# Side-chain swaps in a nanobody modelled against acylphosphatase

The target was acylphosphatase from Planctomycetaceae.

Target sequence: MCAGSQQPDSSAEAVCLRAIFQGRVQGVGFRYRTSKLASQYPIAGYVKNLSDGTVELVAQAGSKSILDQFFDDMMLMFATNVTDVSIQKSSPDPSCSQFEIKR

Starting nanobody, numbered sequentially along the chain: QWQLVESGGGLVQAGGSLRLSCTASGFTLSTFLVGWYRQTAGNEREWVAFIGLSGSTYYADSVEGRFTISRDNAKNTVYLQMNSLKPEDTAVYYCAAAPRRLRNGRPEVYWGQGTPVTVSS

All structures and outcomes below were computed, and none was measured experimentally.

## Round 1

The binder received asparagine in place of Pro99, a CDR3 residue with no steady target contact. Predicted engagement of the target waned relative to the starting design, which remained the baseline until a swap improved on it. The variant could not be placed reliably, perhaps because proline's rigid ring had helped to shape the loop.

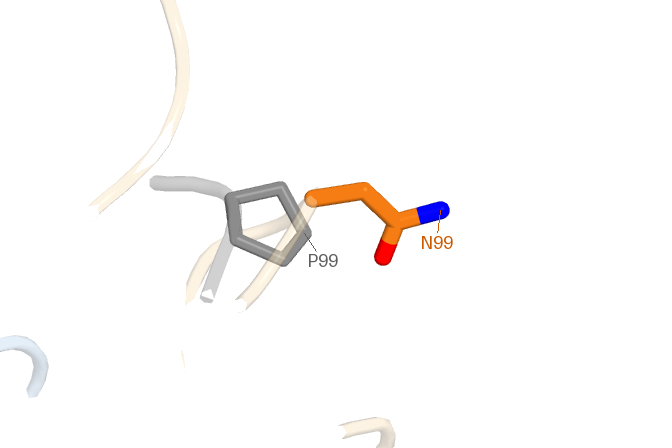
Asparagine in place of Pro99, with the old side chain gray and the new orange; target residues, blue in other close-ups, are too distant to appear. Throughout, dashed lines are the polar contacts of just the one model drawn; the description keeps to bonds found in a majority of the models.

## Round 2

Methionine was tried in place of CDR1 Gly35, which grazed target Leu76. The binder was predicted to be looser than the baseline. No dependable pose emerged, and there may have been too little room for a long side chain.

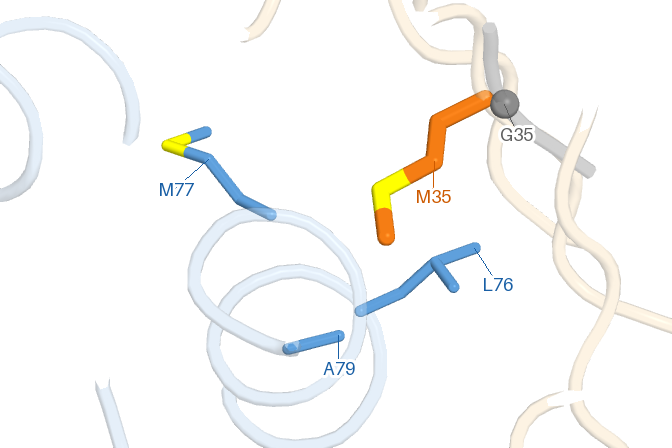
Methionine in place of Gly35, with target Leu76, Met77 and Ala79.

## Round 3

Histidine was put in place of CDR3 Gly105, whose backbone hydrogen-bonded to target Asp84 and to the backbone of target Val85. The computed interface was worse than the baseline's. Its geometry was uncertain, but the pairing may have required a backbone shape that glycine adopts more easily.

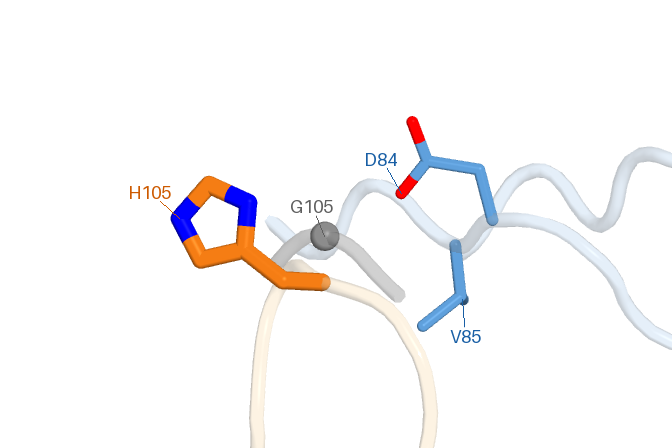
Histidine in place of Gly105, with target Asp84 and Val85.

## Round 4

This round tested arginine in place of Pro99, which lacked a consistent target partner. The swap was predicted to be unfavorable for binding. As with asparagine, the complex was poorly defined, suggesting that the loss of proline itself mattered.

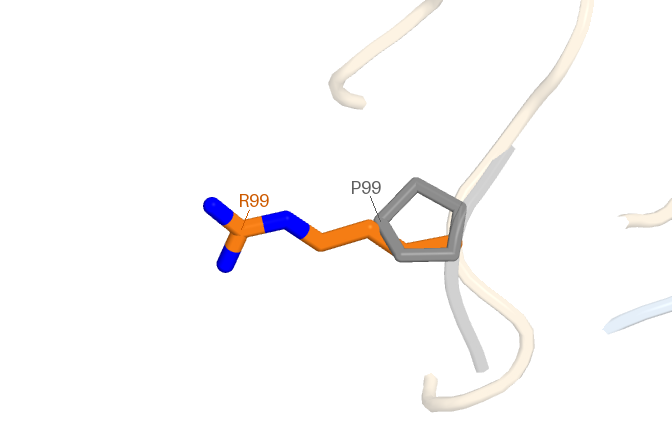
Arginine in place of Pro99, with no target residue near enough to draw.

## Round 5

CDR3 received tryptophan in place of Ala98 and lysine in place of Arg100. Ala98 had brushed target Leu76, while Arg100 lay against target Gln69 and formed a salt bridge with target Asp72. With both swaps, the modelled binder held the target less firmly. No trustworthy pose resulted. Crowding by tryptophan was plausible, but neither swap was tested alone.

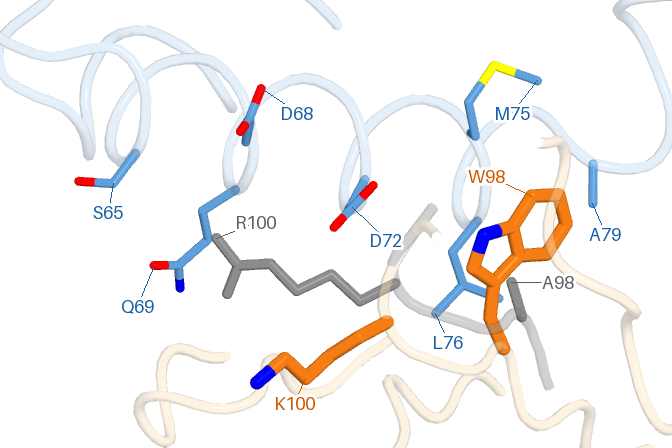
Tryptophan in place of Ala98 and lysine in place of Arg100, with target residues including Gln69, Asp72 and Leu76.

## Round 6

Arginine was introduced in place of CDR2 Ser54, which just reached target Gln69. Predicted engagement weakened. The binder's position was too uncertain for contacts to explain why.

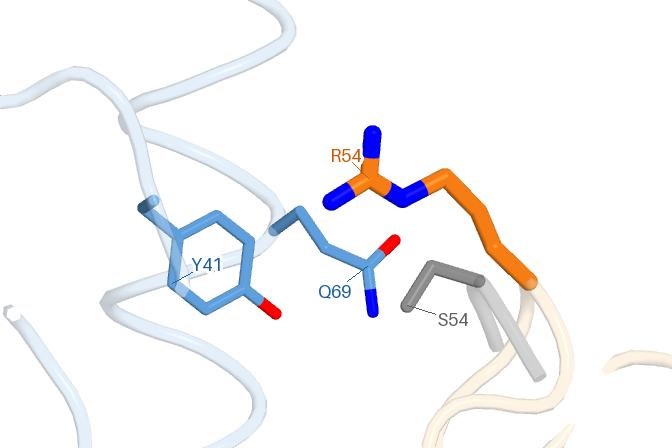
Arginine in place of Ser54, with target Tyr41 and Gln69.

## Round 7

CDR2 received lysine in place of Phe50 and glycine in place of Tyr58. On the target's helices, the phenylalanine had covered Asp73, Leu76 and Met77, and the tyrosine had met Leu37 and Gln40. Predicted binding was about on par with the baseline, and neither swap was kept.

Lys50 formed a salt bridge with target Asp73, Gly58 made no lasting contact, and binder Trp47 parted from target Arg33. The new charge pair may have offset the lost packing.

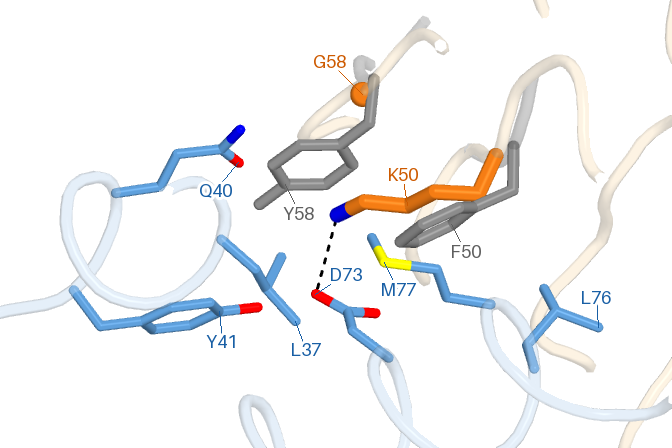
Lysine in place of Phe50 and glycine in place of Tyr58, with target residues including Leu37, Gln40, Asp73, Leu76 and Met77.

## Round 8

Valine in place of Gly35 was combined with lysine in place of CDR3 Arg101. The old residues had lightly touched target Leu76 and Asp72, respectively. The modelled interface was poorer than the baseline's. No reliable arrangement was found. Crowding at position 35 would also fit round 2, although the lysine could have contributed.

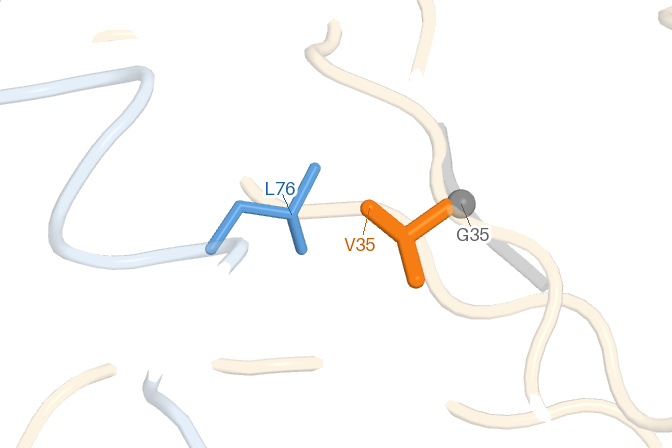
Valine in place of Gly35, with target Leu76.

## Round 9

Glutamine was tried in place of CDR3 Asn104, which rested on target Ser86 and hydrogen-bonded to the backbone of target Ile87. The swap was predicted to be roughly neutral for binding and was not retained.

The longer amide kept both contacts and added packing against Ile87. However, binder Leu102 left target Phe71 and Ile87, and binder Arg103 approached the similarly charged target Lys64, possibly cancelling any gain.

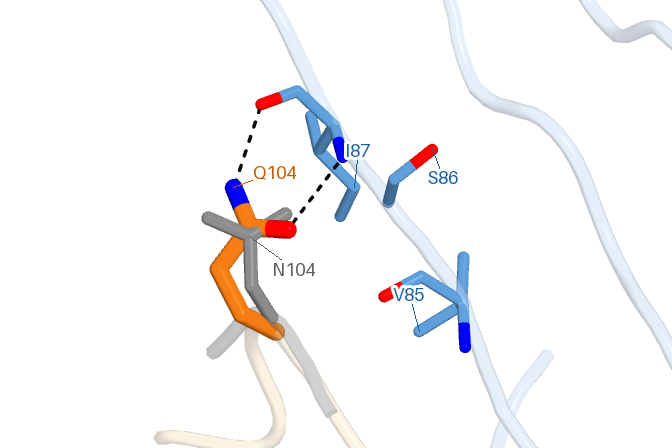
Glutamine in place of Asn104, with target Val85, Ser86 and Ile87.

## Round 10

Serine was put in place of CDR2 Gly52, which had marginal contact with target Asp73. With serine, the binder was predicted to hold the target more firmly, and it became the baseline. Ser52 still only grazed Asp73, so the contacts did not explain the gain.

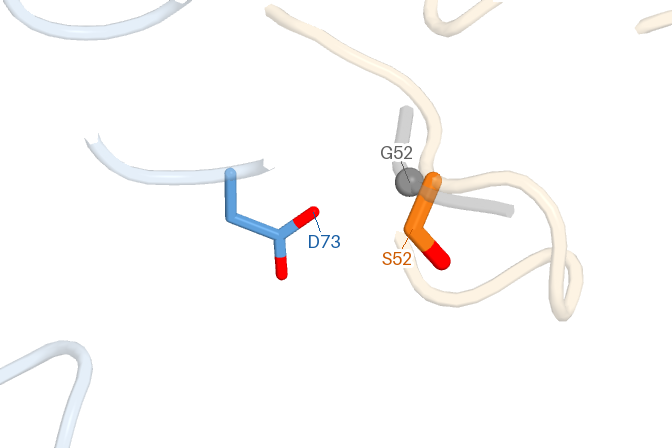
Serine in place of Gly52, with target Asp73.

## Round 11

Asparagine in place of Pro99 was tested on the Ser52 baseline, where the proline still had no steady target contact. Computed engagement declined. Asn99 found no partner either, and the salt bridge from binder Arg100 to target Asp72 disappeared, consistent with proline positioning its neighbor.

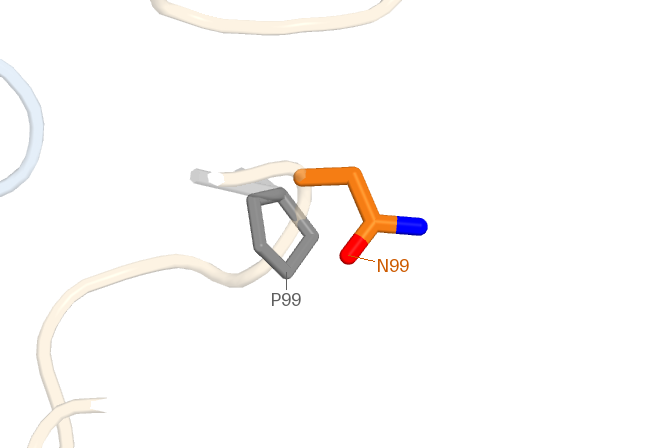
Asparagine in place of Pro99, with no target residue within drawing range.

## Round 12

Glutamine was introduced in place of CDR3 Arg106, which skimmed target Thr83 and Asp84. Predicted binding was looser than the baseline's.

Gln106 kept those faint contacts, and the backbones of binder Leu102 and Gly105 gained hydrogen bonds to target Asp72 and Asp84, respectively. Binder Arg100 lost its salt bridge to Asp72, however, which may have outweighed them.

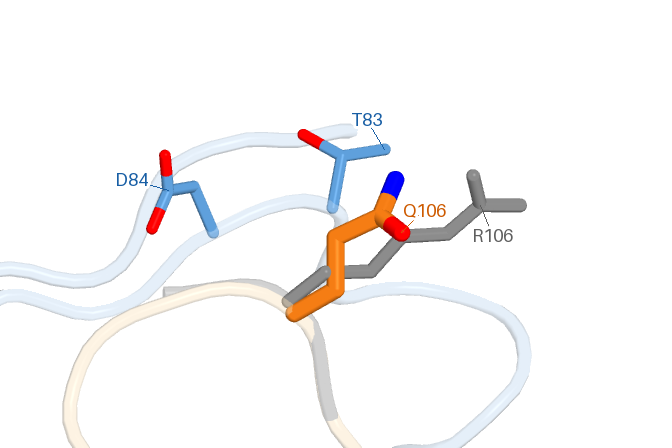
Glutamine in place of Arg106, with target Thr83 and Asp84.

## Round 13

Phenylalanine in place of CDR1 Val34 accompanied lysine in place of CDR3 Arg103. Val34 had scarcely reached target Leu76, and Arg103 had brushed target Val85 and Ile87. The computed interface was about equal to the baseline's, and the pair was dropped. Phe34 only grazed Leu76 and Lys103 only Val85, so little appeared to change at the interface.

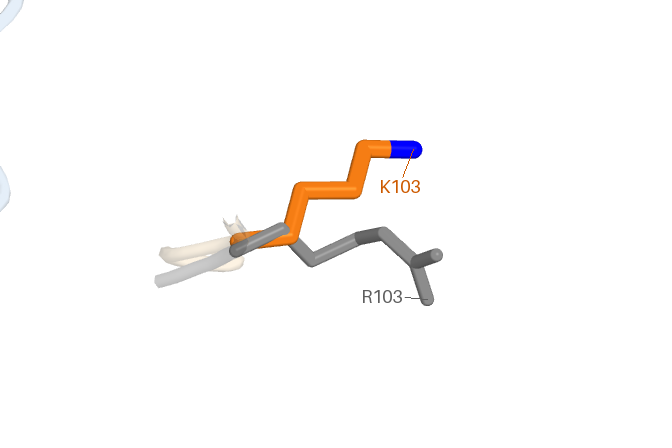
Lysine in place of Arg103, with no target residue close enough to show.

## Round 14

Tyrosine was tried in place of Gly105, whose backbone paired with that of target Val85. The swap was predicted to disfavor binding.

Tyr105 hydrogen-bonded to target Asp68 and lay against target Phe71 and Ile87, while binder Leu33 and Val109 gained contact with target Leu76. The Val85 pairing was lost, as were binder Asn104's bond to Ile87 and binder Pro107's contact with target Val82. Together with round 3, this suggested that fit along the target strand mattered more than added side-chain contacts.

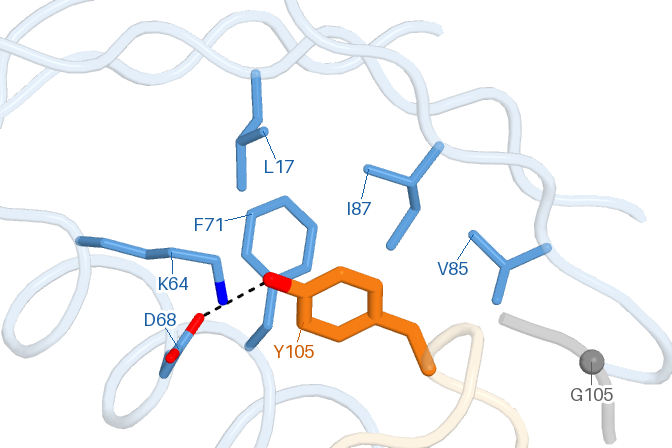
Tyrosine in place of Gly105, with the old binder overlaid on the new pose and target residues including Asp68, Phe71, Val85 and Ile87.

## Round 15

Asparagine was put in place of CDR3 Leu102, which in this baseline only brushed target Asp72. With asparagine, the modelled binder held the target far more firmly, and the swap joined Ser52 in the baseline.

Asn102 packed against target Met75, the backbones of binder Arg101 and Asn102 hydrogen-bonded to Asp72, and binder Ala98 settled onto target Leu76. The polar residue probably allowed a loop shape that presented backbone amides to the helix's carboxylate.

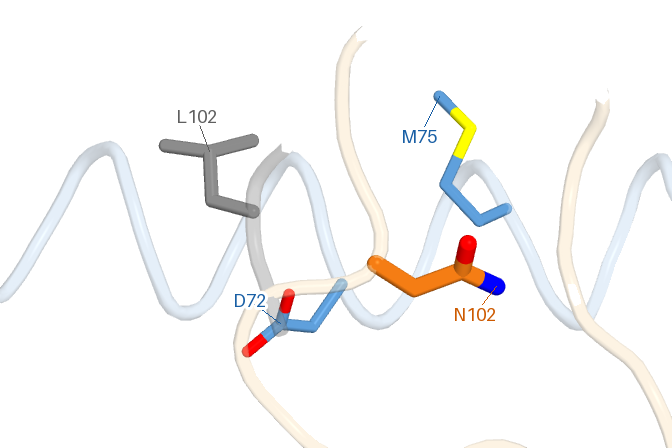
Asparagine in place of Leu102, with the old binder overlaid on the new pose, beside target Asp72 and Met75.

## Round 16

Asparagine in place of Tyr58 was paired with leucine in place of Arg103. Tyr58 had rested on target Leu37 and Gln40. Arg103 had contacted target Ile87 and formed a salt bridge with target Asp68, close to the positive target Lys64. Predicted engagement intensified, and both swaps were kept.

Asn58 hydrogen-bonded to Gln40, and Leu103 packed against target Phe71 and Ile87. Nonpolar packing, relief of charge repulsion and the new hydrogen bond could each have helped, but the swaps' effects were not separated.

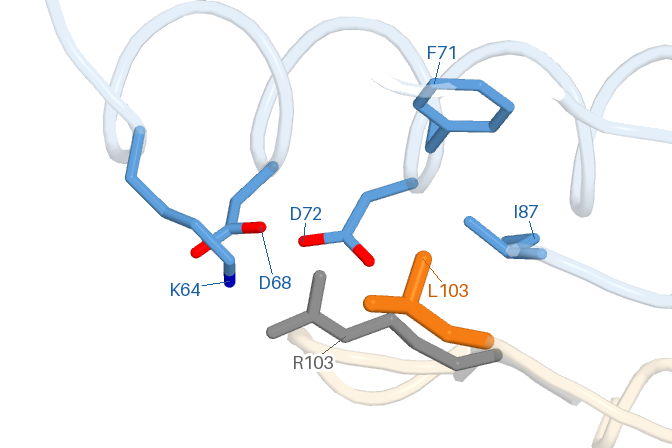
Leucine in place of Arg103, with target Lys64, Asp68, Phe71, Asp72 and Ile87.

## What the predictions favored

The best design came from round 16 and carried Ser52, Asn58, Asn102 and Leu103. It was predicted to bind far better than the starting nanobody, through a confidently modelled interface.

Final sequence: QWQLVESGGGLVQAGGSLRLSCTASGFTLSTFLVGWYRQTAGNEREWVAFISLSGSTNYADSVEGRFTISRDNAKNTVYLQMNSLKPEDTAVYYCAAAPRRNLNGRPEVYWGQGTPVTVSS

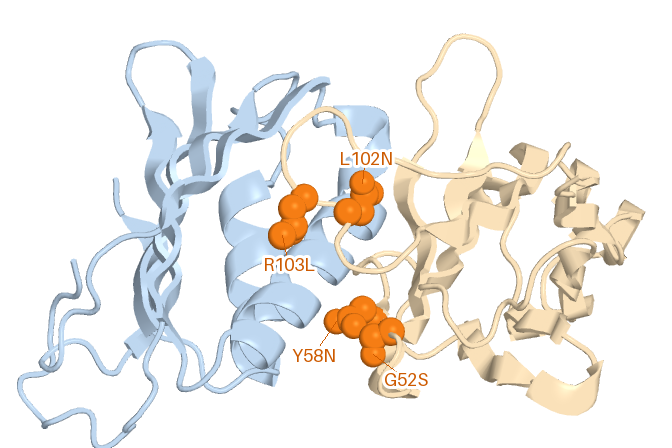
The final complex, with the target pale blue, the binder pale orange and side chains that differ from the start as orange spheres.

The predictions favored nonpolar and aromatic cover over the target helix from Asp72 to Thr80, supplied by binder Leu33, Tyr37, Trp47, Phe50, Ala98, Pro107, Val109 and Trp111. On the target's other helix, Lys36 was met by the binder's acidic Asp61 and Glu64, and Gln40 by the amide of binder Asn58.

Along the target strand, the preferred binder used Gly105 and an amide at 104 to hydrogen-bond to the backbone of target Val85 and Ile87, with nonpolar Leu103 against target Phe71 and Ile87. The only gains traced to single swaps came from the small polar residues Ser52 and, especially, Asn102, although the latter's direct contacts did not persist in the final model.

The predictions argued against replacing binder Pro99, enlarging Gly35 or Gly105, and placing arginine at 54 or glutamine at 106. Above all, they favored preserving CDR3's backbone pairing with the target strand over trading it for a bulky side chain.